Mutational analysis of a nanobody designed against metalloproteinase inhibitor 2

The target is metalloproteinase inhibitor 2 from Austrofundulus limnaeus.

Target sequence: MSSLEDLCNSEAVISVSVIGKKEVDNGAMIKYSVHAIQVYKGPVGGIDAVYSPLGCAVDLQADWTQYVITGGLEADGTVHITSCNFIKRWDELSDDELNLLKNYQNSCK

Starting nanobody, numbered sequentially along the chain: QVQLVESGGGLVQAGGSLRLSCAASGSIPGIYQEGWYRQAPGKQRELVAAIFTFDTLYYADSVKGRFTLSRDNAKNTVYLQMNSLKPEDTAVYYCNVRARSEYWGQGTQVTVSS

Here is the predicted structure of the unmutated complex.
């Protein structure tokens, strides 16, 4: 996790398993189909996809790998991510990072 | 070495029920995903049902309402209750656990006759 500031400033903080990957929008975007596990921050409705621009350094494994992801929200609740976001596999999170996820909102300004 | 031991497979007529069990032979610390995959002849292995972190459940659309995943923490055992079975459910069912390592059972055959 890059920082408390990154979590606080992101519009979405979520944990998802990544199911699929498809180029959309005439190749401008990659749609990652996901199964939402936990929404720490974001829309209260279901999240079934996250989107990344093609050519961004983001490359999620679409094999049910679980990630923690920060991102931006569009007005329609769509989550967008880039290589600047926090993106980490669940099994690579440290104990400090897990604790920060649970508690970061208490420390946001 | 910890092994996952599946049981409960077999031959059953369409409309019938089976309960699959997956017991770990020892402790696996740090489990964040556990459940069942299946693979029919000539097809790719697919996730059927899983428990993720925060006890979040997943079921494949083809089994929703018919299959129920549950866990008995005292026995370190995960169950898949399969009701209203169809010939299309015929496959080898594999127990899967993801923690620091990924564990697979050897598979148990489920055959649903029409």
């Amino acid at each position: 996790m890059s920082s408390l500031e990154d979590l606080c400033n992101s519009e979405a903080v979520i944990s998802v398993s990544v199911i699929g990957k498809k180029e959309v929008d005439n190749g401008a975007m990659i749609k990652y189909s996901v199964h939402a596990i936990q929404v720490y921050k974001g829309p209260v409705g279901g999240i079934d996809a996250v989107y990344s621009p093609l050519g961004c350094a983001v490359d999620l494994q679409a094999d049910w790998t679980q990630y923690v992801i920060t991102g931006g929200l569009e007005a329609d609740g769509t989550v967008h991510i880039t290589s600047c976001n926090f993106i980490k596999r669940w099994d690579e999170l440290s104990d400090d990072e897990l604790n920060l996820l649970k508690n970061y909102q208490n420390s946001c300004k | 070495q910890v092994q996952l031991v599946e049981s409960g497979g077999g031959l059953v007529q369409a409309g019938g029920s089976l309960r699959l069990s997956c017991a770990a032979s020892g402790s696996i610390p740090g489990i964040y995903q556990e459940g069942w995959y299946r693979q029919a002849p000539g097809k790719q292995r697919e996730l059927v049902a899983a428990i993720f972190t925060f006890d979040t459940l997943y079921y494949a659309d083809s089994v929703k309402g018919r299959f129920t995943l549950s866990r008995d923490n005292a026995k370190n055992t995960v169950y898949l209750q399969m009701n209203s079975l169809k010939p299309e459910d015929t496959a080898v069912y594999y127990c899967n656990v993801r923690a620091r390592s990924e564990y697979w059972g050897q598979g148990t055959q489920v055959t649903v006759s029409s």

Every structure and effect described here is a computational prediction, and nothing has been measured in the laboratory.

(1) The first mutant is T53L/R98N. In the nanobody's CDR2, Thr53 hydrogen-bonds to target Gln66 and rests against Trp90, while Arg98 in CDR3 hydrogen-bonds to the backbone of target Asp63 and Trp64. The pair is predicted to bind much worse, and no reliable complex emerges. Leucine has no polar side-chain group and asparagine lacks arginine's reach, so either could be responsible.

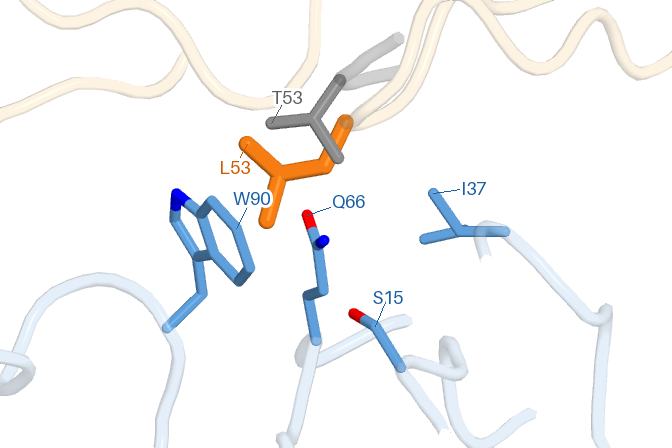
T53L overlaid on the parent pose near target Ile37, Gln66 and Trp90, with the old side chain gray, the new one orange and target residues blue. The close-ups each come from a single predicted structure, whose polar contacts are dashed; only those that persist from model to model count as bonds in the text.

(2) T53R/Y58R again replaces the partner of target Gln66, along with CDR2 Tyr58, which lies against target His35 and Trp64. This mutant is expected to reduce affinity sharply. Its placement is uncertain, but arginine may be too long for position 53 or a poor substitute for the ring at 58.

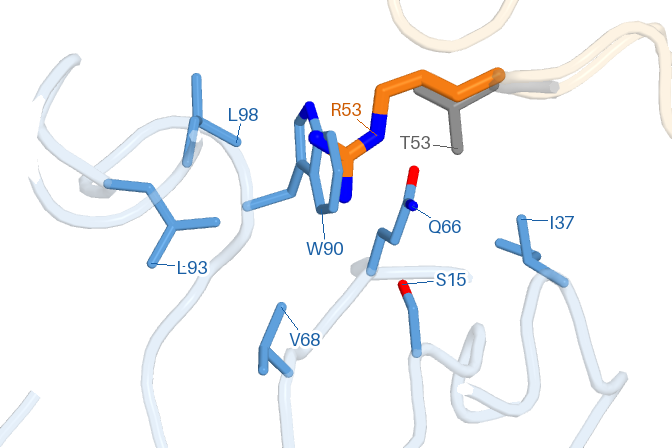
T53R overlaid on the parent pose, with target Ile37, Gln66, Trp90 and Leu93.

(3) Q33N/F54V shortens CDR1 Gln33, which only grazes target Trp64, and CDR2 Phe54, which contacts target Gln38 and Trp90. It underperforms in silico and has no dependable binding geometry. Losing the phenyl ring seems the likelier cause, although the mutations are not separated.

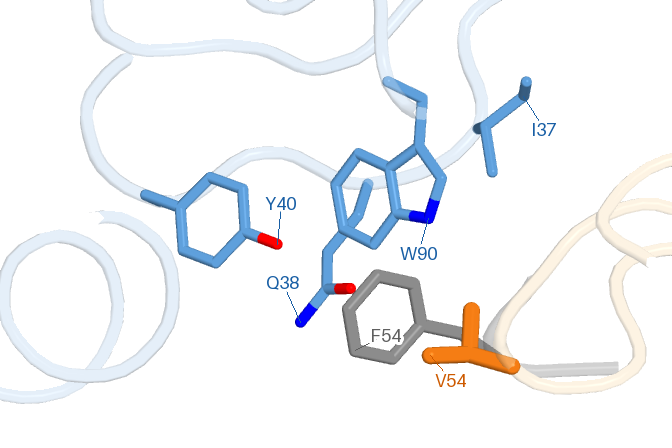
F54V beside target Ile37, Gln38, Tyr40 and Trp90.

(4) P29S alters a CDR1 proline that makes no stable contact with the target. The mutation is predicted to be tolerated, with essentially no change. Ser29 also stays clear of the interface, and although nanobody Tyr32 gains a contact with target Gln66, the parent sequence is retained.

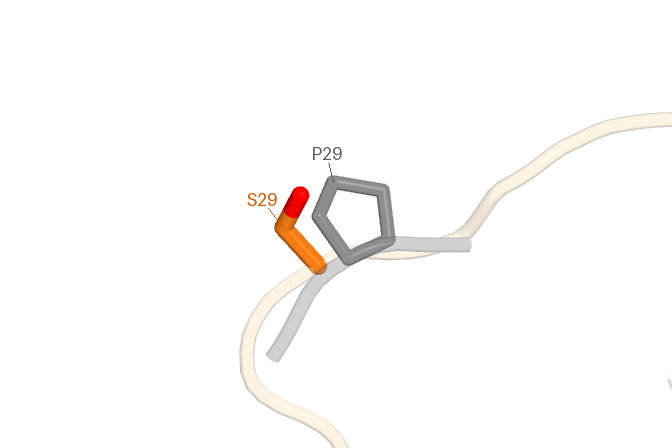
P29S, with no target residue near enough to be shown.

(5) F54L/R98Y exchanges the ring against target Gln38 and Trp90 for leucine, and the arginine bonded to the Asp63–Trp64 backbone for tyrosine. The combination is predicted to be severely damaging, leaving the complex poorly defined. Tyrosine probably cannot reproduce the hydrogen bonds of a guanidinium group, and leucine may cover less surface than phenylalanine.

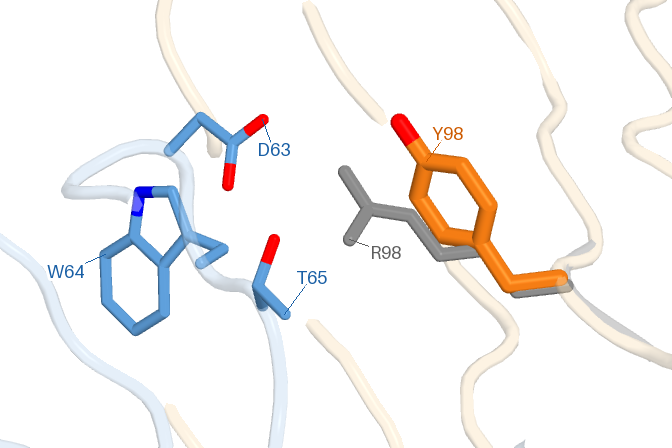
R98Y overlaid on the parent pose, with target Asp63, Trp64 and Thr65.

(6) In T53I/Y58N, the nanobody gives up the hydroxyl that bonds to target Gln66 and the ring that meets His35 and Trp64. It is predicted to bind far worse, with no trustworthy orientation. Isoleucine keeps threonine's branching but not its polarity, and asparagine offers little packing surface, so both sites may suffer.

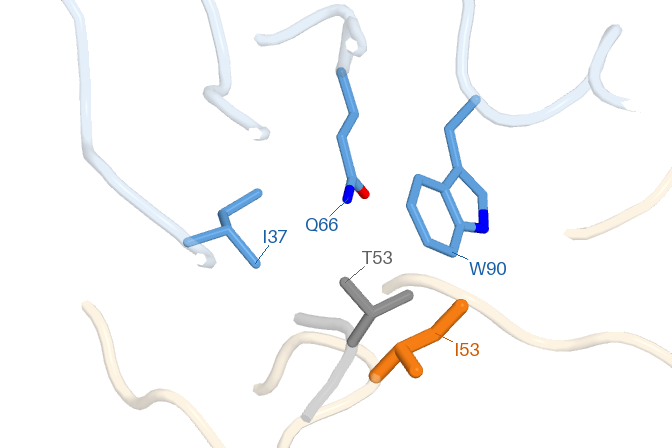
T53I overlaid on the parent pose, with target Ile37, Gln66 and Trp90.

(7) F52W/R98Y pairs the tyrosine at 98 with enlargement of CDR2 Phe52, which sits among target Ser17, His35, Ile37 and Trp64. The mutant underperforms badly in silico and cannot be placed with confidence. An indole may crowd this site, but losing the backbone bonds of Arg98 could be explanation enough.

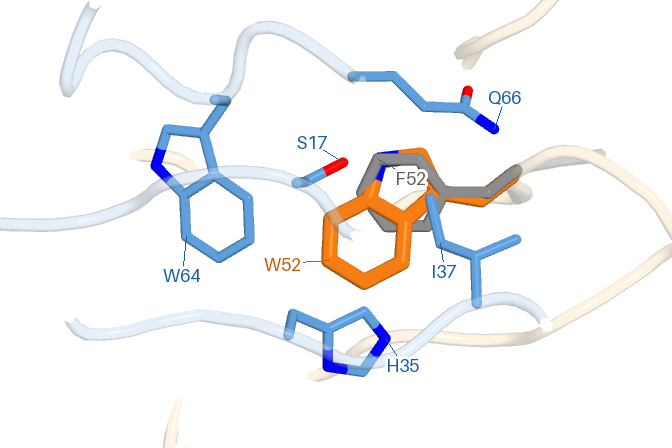
F52W overlaid on the parent pose, among target Ser17, His35, Ile37 and Trp64.

(8) T56S removes a methyl group from CDR2 Thr56, which touches target Ile37 and hydrogen-bonds to its backbone. The mutation is expected to enhance affinity and enters the parent sequence. Ser56 still touches Ile37 but bonds to His35 instead, perhaps because the unbranched side chain can orient its hydroxyl more freely along this target strand.

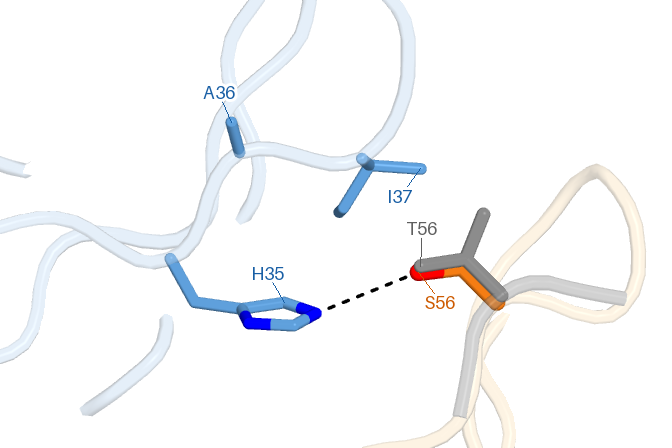
T56S beside target His35, Ala36 and Ile37.

(9) F52A/R98K strips away the ring that contacts target Ser17, His35, Ile37 and Trp64, and puts lysine in place of the arginine that bonds to the target backbone. It is predicted to be highly damaging, and no convincing complex forms. Keeping the positive charge does not rescue this pair: alanine probably leaves a cavity, and lysine has fewer hydrogen-bond donors than arginine.

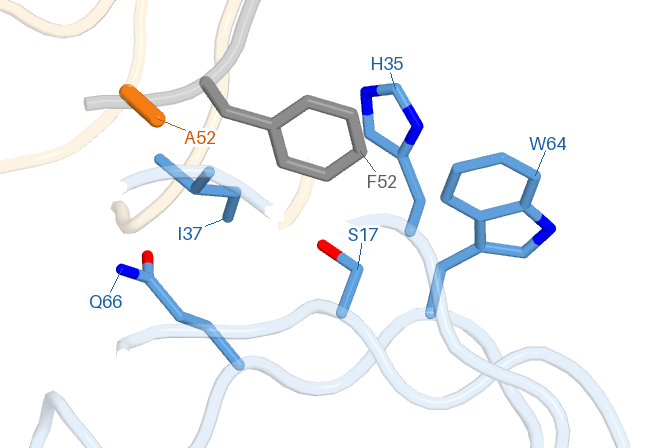
F52A among target Ser17, His35, Ile37, Trp64 and Gln66.

(10) S56W/R98Y places aromatic rings where Ser56 meets target His35 and Ile37 and where Arg98 meets Asp63 and Trp64. The mutant is predicted to bind much worse, and its position on the target is unresolved. Every pair containing R98Y has fared similarly, so the effect of nanobody Trp56 itself cannot be judged.

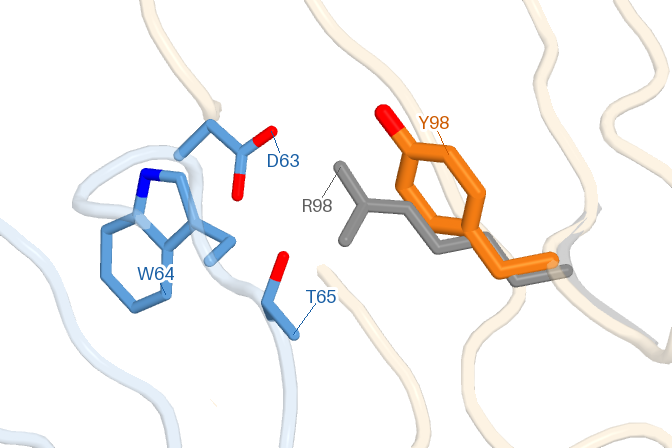
R98Y overlaid on the parent pose, near target Asp63, Trp64 and Thr65.

(11) F52R/Y58R replaces both nanobody rings that contact target His35 and Trp64. It is expected to reduce affinity greatly and yields no credible arrangement. Two flexible, charged side chains are plausibly ill suited to a surface that otherwise accommodates flat aromatic groups.

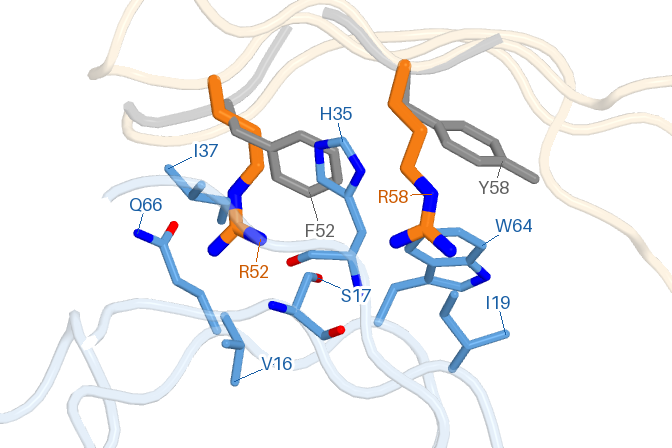
F52R/Y58R overlaid on the parent pose, with target Ser17, Ile19, His35, Ile37 and Trp64.

(12) E34T/T53N changes CDR1 Glu34, which has no lasting target contact, and Thr53, the partner of target Gln66 and Trp90. This mutant outperforms the parent sequence in silico, and both mutations are carried forward. Asn53 preserves the hydrogen bond and the packing, while Thr34 remains out of contact. A small polar residue thus appears to suit position 53, but the unchanged contacts neither explain the gain nor assign it to one mutation.

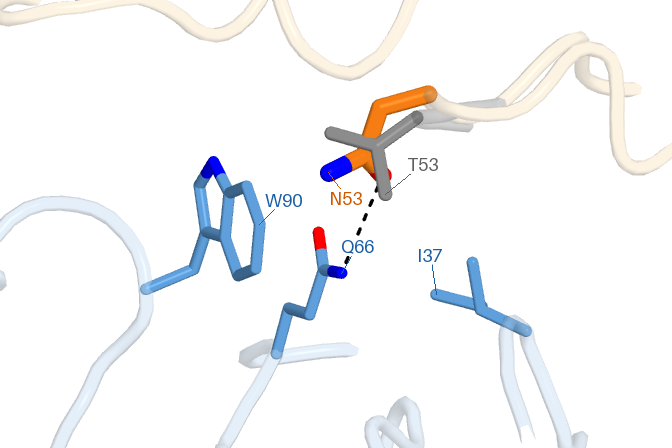
T53N beside target Ile37, Gln66 and Trp90.

(13) S56N/S101G alters the serine that bonds to target His35 and touches Ile37, together with CDR3 Ser101, which makes no consistent contact. The pair is predicted to be advantageous and joins the parent sequence. Asn56 keeps both interactions and adds hydrogen bonds to the backbone of target Ala36 and Ile37. An amide both donates and accepts hydrogen bonds, which probably suits this strand, though Gly101 could contribute without touching the target.

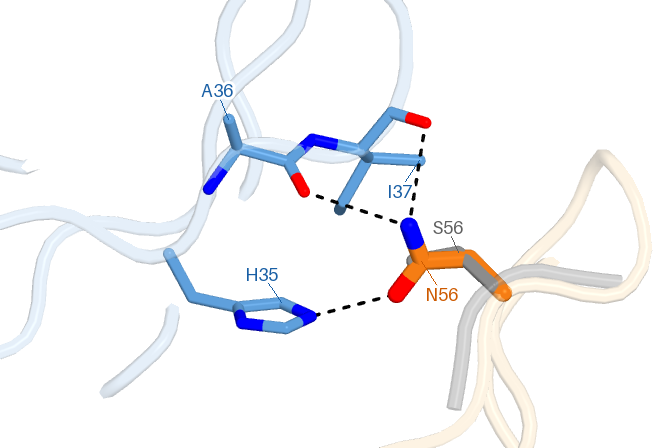
S56N beside target His35, Ala36 and Ile37.

(14) L57Y/Y58R mutates CDR2 Leu57, by now only brushing target His35, and its neighbor Tyr58, which rests on His35 and Trp64. The mutant is predicted to bind far worse. Tyr57 finds no regular partner, and Arg58 touches and hydrogen-bonds to His35 but misses Trp64. Nanobody Tyr32 also loses a hydrogen bond to target Asp91 that the parent sequence makes. The new polar contact apparently cannot offset these losses.

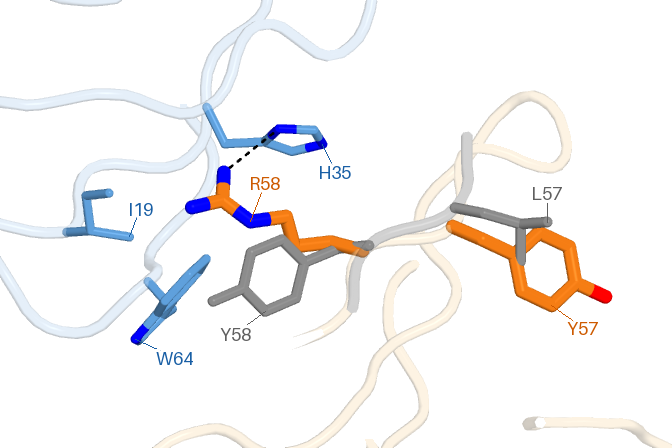
L57Y/Y58R with target Ile19, His35 and Trp64.

(15) N56D/R98K makes conservative changes to Asn56, bonded to target His35, Ala36 and Ile37, and to Arg98, which now packs against Trp64 as well as bonding to the Asp63–Trp64 backbone. It is expected to reduce affinity substantially. Asp56 keeps the His35 bond and Ile37 packing but loses both backbone bonds, and Lys98 disengages from the target. Aspartate's lack of a side-chain donor and lysine's lack of a planar guanidinium group may both matter.

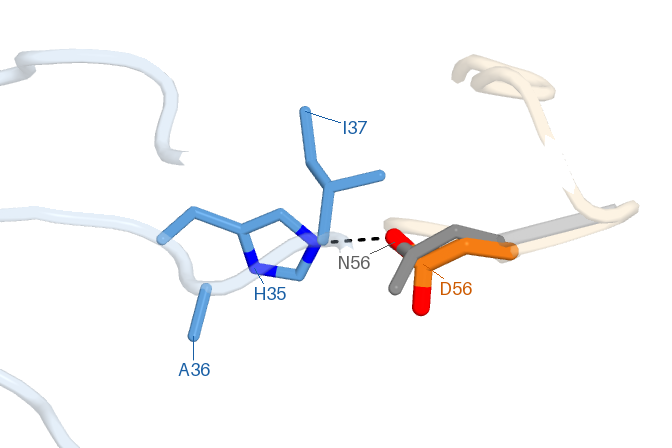
N56D beside target His35, Ala36 and Ile37.

(16) F54L, on its own, replaces the ring that contacts target Gln38 and Trp90. The mutation is predicted to be damaging. Leu54 still reaches Gln38 but no longer meets Trp90, suggesting that hydrophobicity is insufficient and that a larger ring is needed to span the two.

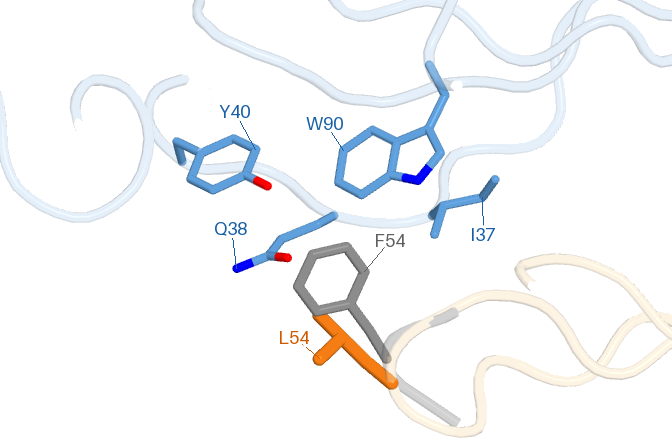
F54L beside target Ile37, Gln38, Tyr40 and Trp90.

(17) F52S/L57G shrinks Phe52, which in the current parent sequence contacts target His35, Ile37 and Trp64, and Leu57, which scarcely reaches His35. The mutant underperforms by a wide margin in silico, with no well-defined complex. Removal of the ring is the likelier cause, although glycine might also loosen CDR2.

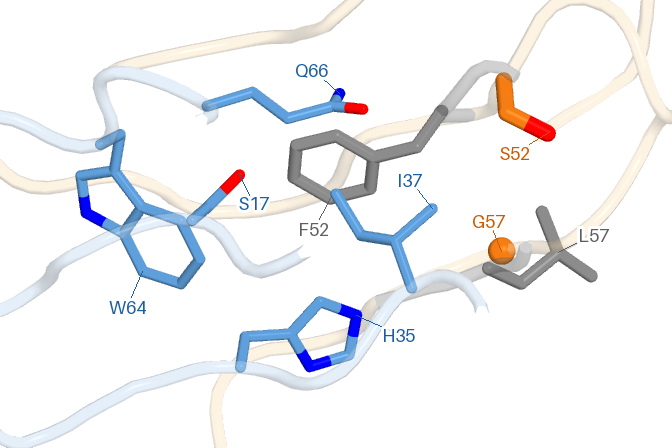
F52S/L57G overlaid on the parent pose, with target Ser17, His35, Ile37 and Trp64.

(18) N56G removes the side chain of the residue bonded to target His35 and the Ala36–Ile37 backbone. It is predicted to bind worse. Gly56 makes no persistent contact, and the bond from nanobody Tyr32 to target Asp91 also disappears. This single mutation supports a real role for the amide in the modelled complex.

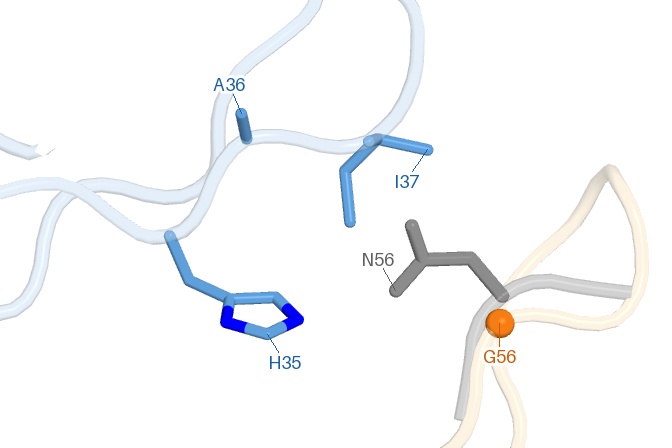
N56G beside target His35, Ala36 and Ile37.

The best design overall is mutant 13, which differs from the start by E34T/T53N/T56N/S101G. It is predicted to bind far better than the starting nanobody, with a confidently modelled interface.

Final sequence: QVQLVESGGGLVQAGGSLRLSCAASGSIPGIYQTGWYRQAPGKQRELVAAIFNFDNLYYADSVKGRFTLSRDNAKNTVYLQMNSLKPEDTAVYYCNVRARGEYWGQGTQVTVSS

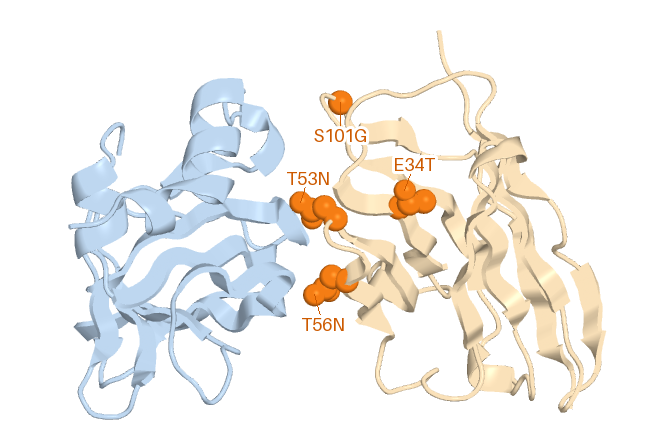
The final complex, with the target pale blue, the nanobody pale orange and side chains that differ from the start as orange spheres.

The predictions favor a binder that combines aromatic packing with compact hydrogen-bonding side chains, mostly in CDR2. Nanobody Phe52 and Tyr58 cover target His35 and Trp64, with Phe52 also meeting Ile37, and Phe54 spans Gln38 on a strand and Trp90 in a helix. Position 53 favors a small polar partner for target Gln66, and position 56 an asparagine that engages both His35 and the adjoining backbone. In CDR3, arginine at 98 secures the target backbone at Asp63 and Trp64. Nanobody Tyr32, against target Trp90 and Asp91, and framework Leu47, against Trp64, complete the interface, although neither is varied here.

The clearest substitutions to avoid are leucine at 54 and glycine at 56, each predicted to weaken binding by itself. Every replacement of Phe52, Tyr58 or Arg98 also accompanies a large predicted loss, as do leucine, isoleucine and arginine at 53 and tryptophan and aspartate at 56. These appear only in double mutants, so their individual costs are uncertain, but the predictions favor keeping the rings and the arginine intact and positions 53 and 56 small, neutral and polar.